User: My target is Toll-like receptor 5 from Lingula unguis, and my binder is an antibody Fv.

Target: MEVESCHYDAYLIHGSFDKLVVEKVLKAVESHKIRCCYAPRDFKSTESTEANINEAVALSRCAVDFLSRNSIRENWCKHARELAVVKSIEVEDFVVIPAILDVKWSDLPYGYKARKTIQMDSQDFIPTLVKAIKGPTADPCYGELRSENENVKQENNLLRSENENLKAELQEMRQQLEDSNALIRQQKADMQKEVTFN

Starting Fv: VH: QVQLQQSGPELVRPGVSVKISCKGSGYTFTNFTIHWVKQSHAESLEWIGVITASDGETNYNQKFKDKATMTVDISSSTAYLELARLTSEDSAIYYCARGLIFGLYLDYWGQGTLVTVSS VL: DIVMTQTPKFLLVSAGDKVTITCKASQSVHSRLTWYQQKPGQSPKLLIYYTDNRYTGVPDRFTGSGYGTDFTFTISTVQAEDLAVYFCQQAGTGVWTFGGGTKVEIK

Backbone model:
């Protein structure tokens, strides 16, 4: 299917309870010359919610799916997500970008467990999201930087996981040392009492 | 080592203003927010507001809008809380605490600054 | 403003006991509920965020659960170092609020 001129660079899929957080993201993303479709601002009051969602997916280059425990339960978010995922299968250049607020890995929609996700509480959330929305460019330098950035992020994730494991091991070892020290203090106290009587 | 170091205790008369500092170290100050929290006694924590370190944008609890002014100085990685026209009701421990810009929790807290308003 | 009602206000327990603290929100905050620990003379420390996620370095004995308005914090086997005041905090609106705190003392 031929790529038509899209009205939006990104459709922001979000739950009704997530408006305050998503409005902050919208302001930050649009400052990078990205045009977003944001339902509270851009949906037409003269159309049904379903019609507005269909148009938003059709007229957007990608979708950003803000995953909260609220949004994974809302029927209109489920509908918008399903439409965006279907388009991502049918149209090669359309992608769905999962942005995670508070959803655990185990609770992610099945199609998203195989995708790269962006953590909203990371320091680099906005730069990462902006790069994902803009996608690869014809600029060879940009393509090389994107590949290197992805490699660094994968390494950072592995290092974070390793650091968490090492912290857990260190805490376990500290507890074992504390237990051993407590036993030694008790043994010393028992010996002092015995010496005092004898 | 992430650290939020607050200025020392303040003993002041009613009607005076006080300015508390909170210096962040061990992290990139401009990537985070600073929240301010008042503790009047052991069971009373009140959220005063939040300031975004990179641009100084603020969101205040309406209860404190006329009492508190939050600012930042990026060059010194320091956040400030100014409390105006102090009364005995303002006597409390004031904490700064760090948040992520899009996170909804506070991961590091300063040691607290005791403000005592006495006649 | 969302009122957070935290119960009980006080617990006296023995080491090894299970501690259960509840917070009830006056309206839904979905999963945006955080638990802090404040040991005597110290500032609060983050234990659990987004209802049930333990912060890095927080022992497994600390757990959280709930959704919407009703939240529970549990210490499965309390230890002497857990003597503290525990607070819940909601971020479901633009104005954050705290529970009234629960003081836990160990015999």
């Amino acid at each position: 299917m031929e790529v038509e001129s899209c009205h939006y660079d990104a459709y922001l899929i979000h739950g009704s309870f997530d408006k305050l957080v998503v409005e902050k993201v919208l302001k930050a993303v649009e400052s990078h010359k990205i045009r977003c479709c944001y339902a509270p601002r851009d949906f037409k009051s003269t159309e049904s919610t379903e019609a507005n969602i269909n148009e938003a997916v059709a007229l957007s280059r990608c979708a950003v799916d803000f995953l909260s425990r609220n949004s994974i339960r809302e029927n209109w978010c489920k509908h918008a997500r399903e439409l965006a995922v279907v388009k991502s299968i049918e149209v090669e250049d359309f992608v769905v970008i999962p942005a995670i607020l508070d959803v655990k890995w185990s609770d992610l929609p099945y199609g998203y467990k195989a995708r790269k996700t962006i953590q909203m509480d990371s320091q680099d959330f906005i730069p990462t999201l902006v790069k994902a929305i803009k996608g690869p460019t014809a600029d060879p330098c940009y393509g090389e930087l994107r590949s290197e950035n992805e490699n660094v992020k994968q390494e950072n994730n592995l290092l974070r996981s390793e650091n968490e494991n090492l912290k857990a091991e260190l805490q376990e070892m500290r507890q074992q040392l504390e237990d051993s020290n407590a036993l030694i203090r008790q043994q010393k106290a028992d010996m002092q009492k015995e010496v005092t009587f004898n | 080592q992430v650290q939020l170091q607050q200025s020392g205790p303040e003993l002041v008369r009613p009607g005076v203003s006080v300015k508390i500092s909170c210096k962040g170290s061990g992290y990139t100050f401009t990537n985070f927010t600073i929240h301010w929290v008042k503790q009047s006694h052991a069971e009373s924590l009140e959220w005063i507001g939040v300031i975004t370190a990179s641009d100084g944008e603020t969101n205040y609890n309406q209860k404190f809008k006329d009492k508190a002014t939050m600012t930042v100085d990026i060059s010194s990685s320091t956040a400030y809380l100014e409390l105006a026209r102090l009364t005995s009701e303002d006597s409390a421990i004031y904490y700064c605490a760090r948040g992520l810009i899009f996170g909804l929790y506070l991961d590091y807290w300063g040691q607290g600054t005791l403000v005592t308003v006495s006649s | 403003d969302i009122v957070m009602t935290q119960t009980p206000k006080f617990l006296l327990v023995s080491a090894g006991d299970k501690v259960t603290i509840t917070c009830k929100a006056s309206q839904s905050v979905h999963s945006r509920l955080t638990w802090y620990q404040q040991k005597p003379g110290q500032s609060p420390k983050l234990l659990i965020y987004y209802t049930d996620n333990r912060y890095t370095g927080v022992p497994d004995r600390f757990t959280g659960s709930g959704y919407g308005t009703d939240f529970t914090f549990t210490i499965s086997t309390v230890q002497a170092e857990d003597l503290a005041v525990y607070f819940c905090q909601q971020a479901g609106t633009g104005v954050w609020t705290f529970g009234g705190g629960t003081k836990v003392e160990i015999k």

What is the site like?

Reply: It spans target helices and loops, mixing hydrophobic F17, V21, V25, L101, M120, F125 and I126 with charged D18, K24, R69, D102, K104 and D121. Numbering runs sequentially along each chain, not by an antibody scheme. All structures and binding effects here are computed rather than measured.

User: Heavy F32 rests against target Q123. What does F32Y do?

Reply: It is predicted to be tolerated. Tyrosine keeps that contact, its hydroxyl apparently adding little. The parent sequence stays unchanged.

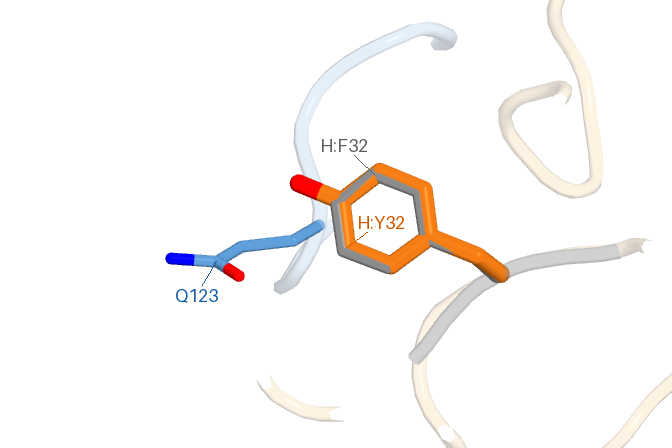
Heavy F32Y beside target Q123, with the old side chain overlaid in gray, the new one orange and the target blue. Only one of the repeated predictions is pictured each time, with dashes for its possible hydrogen bonds; the description keeps to bonds found in a majority of the models.

User: Heavy L100 contacts target D121, heavy G103 grazes it, and heavy Y105 hydrogen-bonds to it. What about L100Q/G103T/Y105T?

Reply: This mutant is predicted to be severely damaging. No reliable pose emerges; disruption around D121 is plausible, but no single mutation can be blamed.

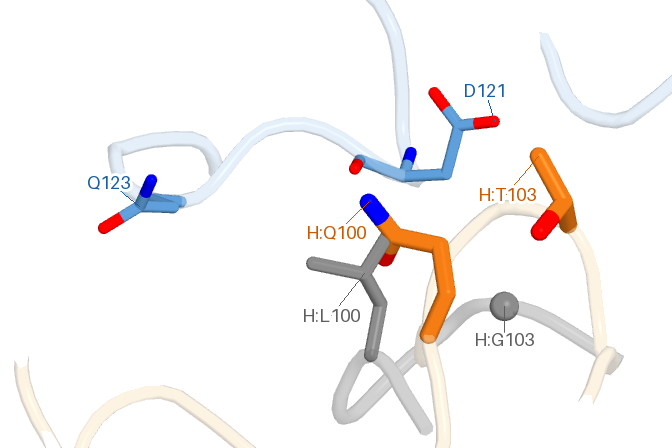
Heavy L100Q/G103T on the parent pose, near target D121 and Q123.

User: And heavy F32Q, replacing the ring against target Q123?

Reply: The prediction is that it is tolerated, without gain, so it is not kept. The pose shifts and glutamine only brushes Q123, suggesting the ring is dispensable.

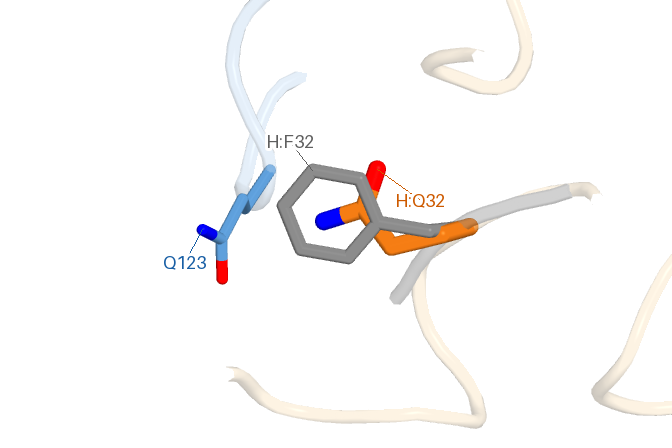
Heavy F32Q beside target Q123, overlaid on the new pose.

User: Light R32 lies against target F17, hydrogen-bonds to its backbone and forms a salt bridge with target D18. How does R32K fare?

Reply: It is predicted to be highly damaging, leaving no dependable pose. Lysine keeps the charge, so arginine's flat guanidinium group, with its several hydrogen-bond donors, probably matters.

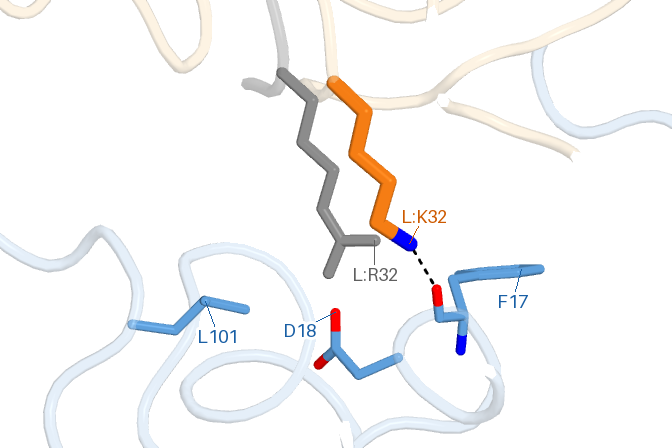
Light R32K with target F17, D18 and L101.

User: Consider heavy L100N/F102Y/L106I. L100 meets target D121, F102 sits among target K24, V25, M120, F125 and I126, and L106 has no lasting contact.

Reply: This is predicted to be advantageous and becomes the parent sequence. Heavy N100 and light Y50 gain hydrogen bonds to target D121, while heavy Y105 loses its own. Heavy Y102 contacts target V21, V25, L101 and M120, and hydrogen-bonds to the M120 backbone. Adding polar groups while keeping the ring may suit this partly polar patch, though the mutations' contributions cannot be separated.

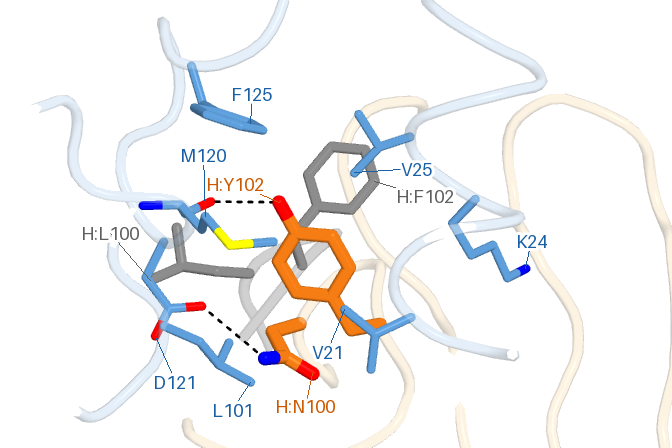
Heavy L100N/F102Y with target V21, V25, M120 and D121.

User: Heavy N31 now only skims target Q123. What happens with N31T?

Reply: Threonine is predicted to be tolerated but is not carried forward. The pose moves and the contact stays marginal, suggesting a peripheral position.

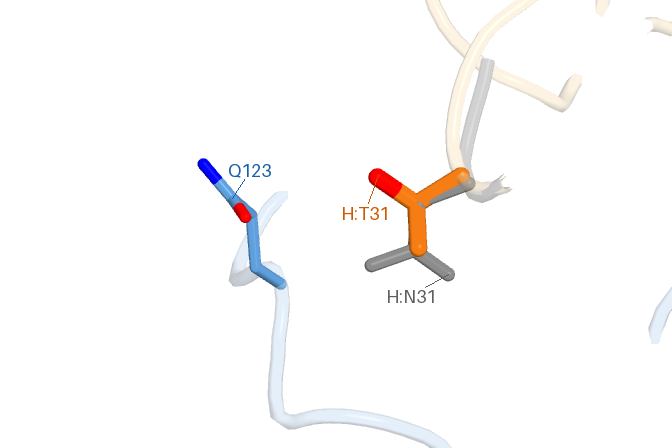
Heavy N31T beside target Q123.

User: Heavy Y105 leans on target D121. Light S31 touches target R69 and hydrogen-bonds to target D102, while light D52 forms salt bridges with target R69 and K104. What about heavy Y105K with light S31Q/D52G?

Reply: Together they are predicted to be strongly damaging. No trustworthy complex results; removing the acid between two basic residues is one possible cause.

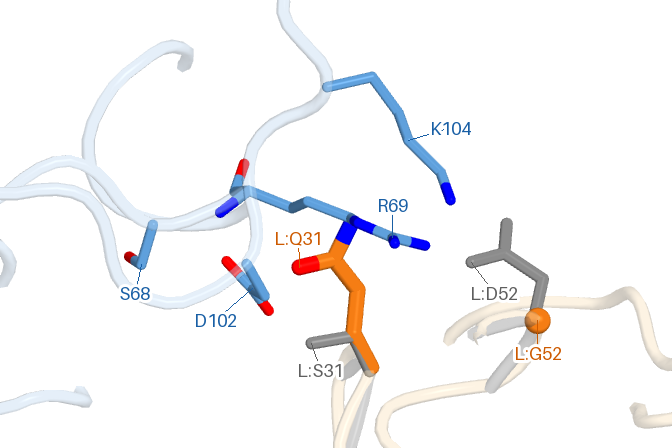
Light S31Q/D52G on the parent pose, near target R69, D102 and K104.

User: Take heavy Y102N/Y105N with light H30F. The tyrosines contact the target's V25 patch and D121 respectively, and the histidine meets target F17 and N70.

Reply: The combination is predicted to be very damaging, and the Fv cannot be placed reliably. Small, polar asparagines may fail to replace the rings' packing, though light H30F could also contribute.

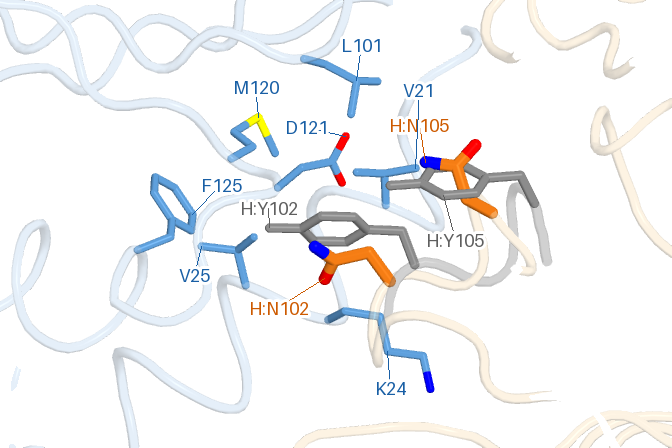
Heavy Y102N/Y105N on the parent pose, near target V25, M120 and D121.

User: What of light Y49F/D52P/G92L? Y49 grazes target D121, D52 pairs with target R69 and K104, and G92 brushes target F17.

Reply: That mutant is predicted to be severely damaging and has no convincing pose. Proline removes the charge and may distort the loop, but its effect is not isolated.

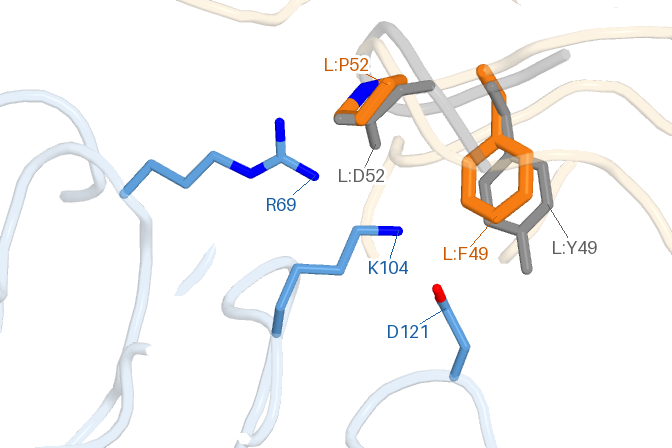
Light Y49F/D52P on the parent pose, near target R69, K104 and D121.

User: And light D52I alone, changing the partner of target R69 and K104?

Reply: By itself, it is predicted to be highly damaging. The pose is uncertain, most likely because isoleucine cannot form either salt bridge.

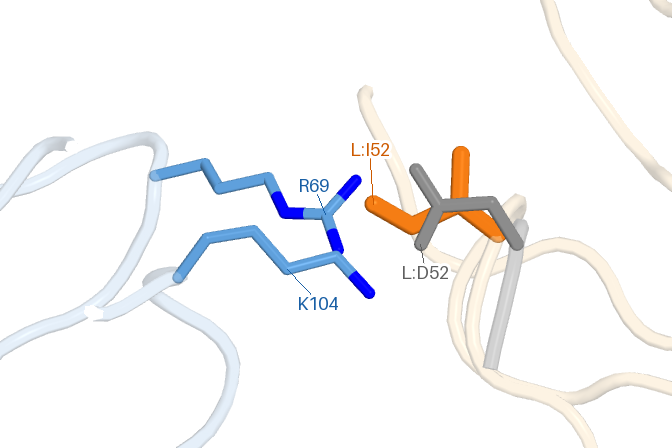
Light D52I on the parent pose, near target R69 and K104.

User: How about light R32N, where arginine engages target F17 and D18?

Reply: Asparagine is predicted to be strongly damaging, with no settled pose. It lacks both reach and charge; taken with lysine, this points to a need for arginine itself.

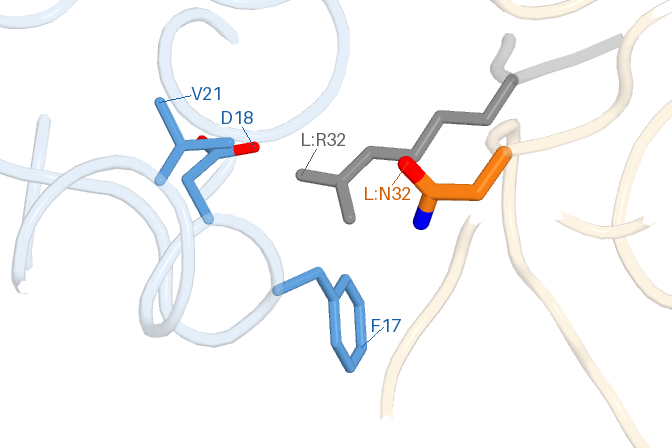
Light R32N with target F17, D18 and V21.

User: Suppose heavy Y102R/Y105F joins light G92S. The old residues contact the target's V25 patch, D121 and, faintly, F17, respectively.

Reply: This set is predicted to be very damaging. No credible arrangement appears. Placing a charge among hydrophobic residues may be costly, although the other mutations cloud that reading.

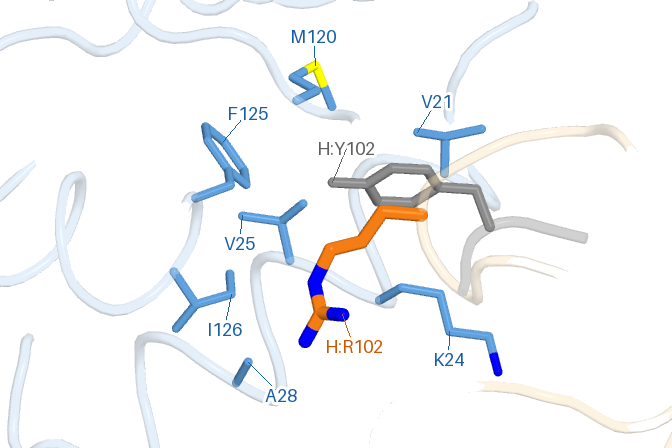
Heavy Y102R on the parent pose, near target V21, K24, V25 and F125.

User: Light S28 skims target F17. Light Y50 contacts target R69, L101, D102 and D121, and light D52 bridges target R69 and K104. What does S28V/Y50Q/D52E do?

Reply: It is predicted to be severely damaging, yielding no reliable complex. Glutamate preserves the charge, so its extra length or the missing tyrosine ring could be responsible.

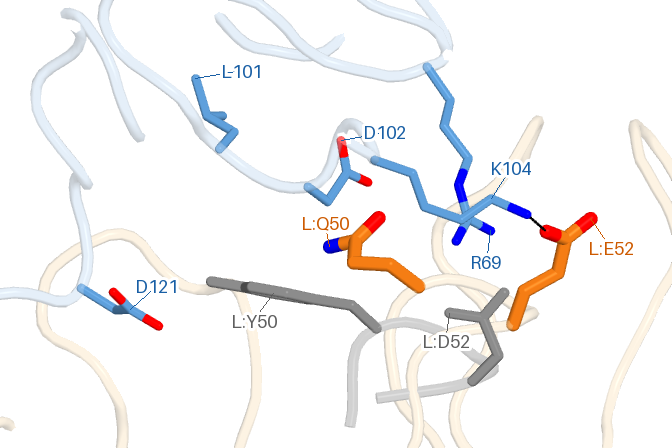
Light Y50Q/D52E with target R69, L101, D102, K104 and D121.

User: Heavy Y102 nestles against target V21, V25, L101 and M120. What about Y102K alone?

Reply: Lysine here is predicted to be highly damaging, and the pose is unresolved. A flexible cation probably suits this hydrophobic patch poorly, especially beside target K24.

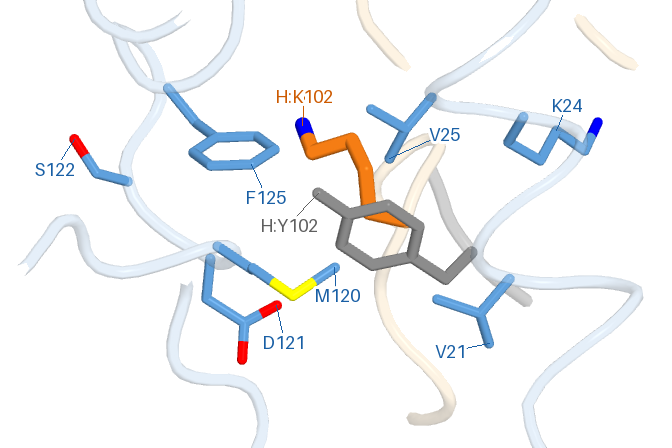
Heavy Y102K on the parent pose, near target V21, K24, V25 and M120.

User: And heavy N31D with light S28V/Y50W? The first two positions graze target Q123 and F17, while Y50 lies against target L101, D102 and D121.

Reply: The trio is predicted to be strongly damaging. Tryptophan may be too bulky, but without a dependable pose the cause stays open.

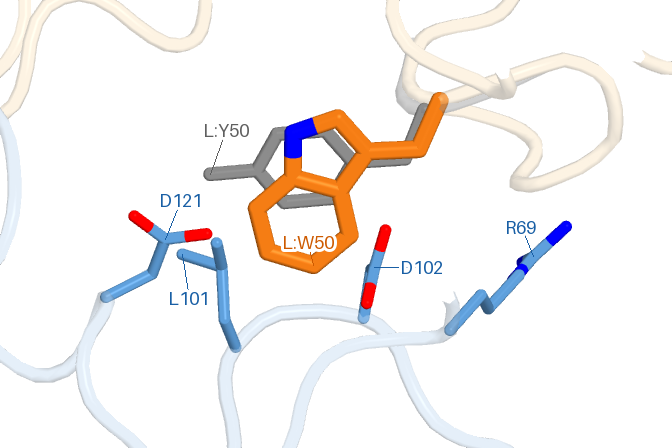
Light Y50W on the parent pose, near target R69, L101, D102 and D121.

User: Heavy D55 forms a salt bridge with target K27, heavy I101 brushes target K24, and light Y50 covers target L101, D102 and D121. How does heavy D55Y/I101W with light Y50R fare?

Reply: It is predicted to be very damaging, despite new contacts. Heavy Y55 meets target A28, heavy W101 meets target K24, and light R50 pairs with target D121 and hydrogen-bonds to the target L101 backbone. Losing the K27 salt bridge and the light Y50 ring may outweigh these, though the contacts alone don't explain the outcome.

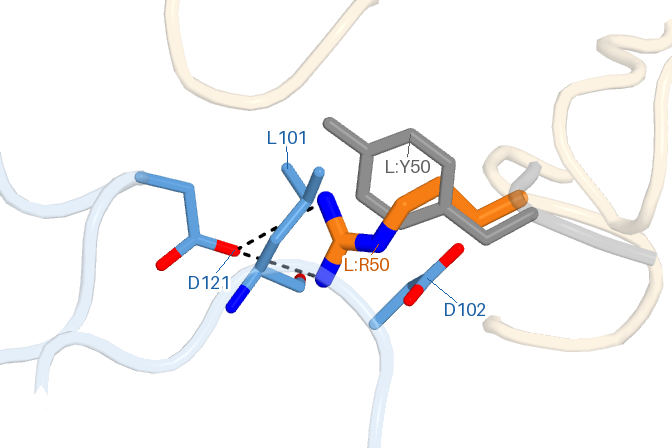
Light Y50R with target L101, D102 and D121.

User: Heavy L104 sits against target V21 and L101. What does L104F do?

Reply: Phenylalanine is predicted to be advantageous and joins the parent sequence. It touches the same residues, perhaps filling the hydrophobic space more fully. Heavy Y102 gains contact with target K24 and F125, although some hydrogen bonds disappear, including its own to target M120.

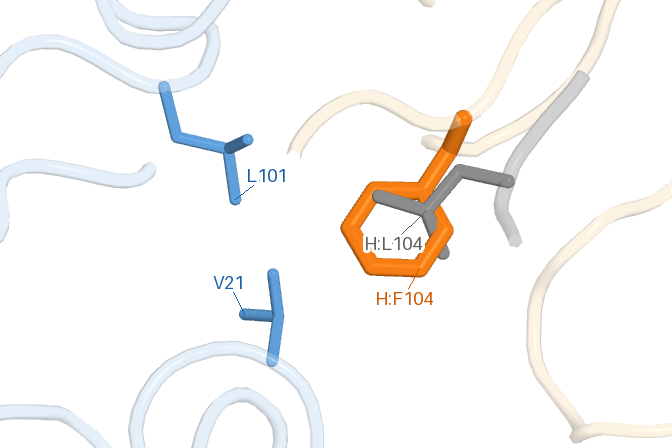
Heavy L104F with target V21 and L101.

User: Which design is best overall?

Reply: The one carrying heavy L100N/F102Y/L104F/L106I, with the light chain unchanged. Its predicted binding is far better than the starting Fv's, and its interface is modelled with confidence.

Final Fv: VH: QVQLQQSGPELVRPGVSVKISCKGSGYTFTNFTIHWVKQSHAESLEWIGVITASDGETNYNQKFKDKATMTVDISSSTAYLELARLTSEDSAIYYCARGNIYGFYIDYWGQGTLVTVSS VL: DIVMTQTPKFLLVSAGDKVTITCKASQSVHSRLTWYQQKPGQSPKLLIYYTDNRYTGVPDRFTGSGYGTDFTFTISTVQAEDLAVYFCQQAGTGVWTFGGGTKVEIK

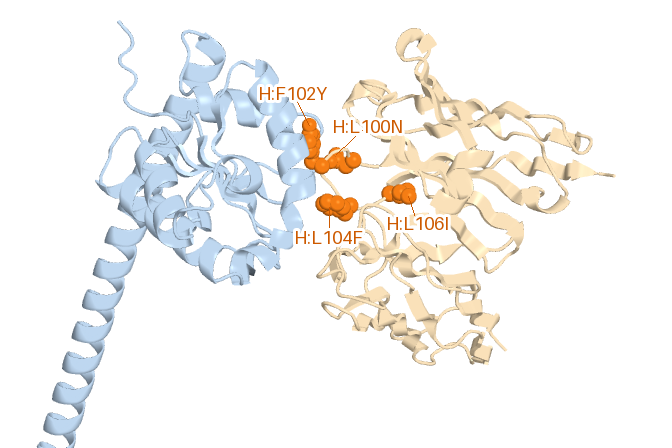
The whole final complex, target pale blue and binder pale orange, with mutated side chains as orange spheres.

User: So what does this target want from a binder?

Reply: The predictions favor aromatic rings at heavy 102 and 104 in CDR-H3, covering the target's hydrophobic V21, V25, L101, M120, F125 and I126. Beside them, heavy N100 and Y105 offer hydrogen bonds to target D121.

On the light chain, they favor arginine at 32 for target F17 and D18, and aspartate at 52 for target R69 and K104. Light Y50, over target L101 and D102, also seems worth keeping, though that evidence comes only from combined mutations. Heavy 31 and 32 appear more forgiving.

They argue against a positive charge at heavy 102, removing the acid at light 52, and assuming that lysine can stand in for arginine at light 32.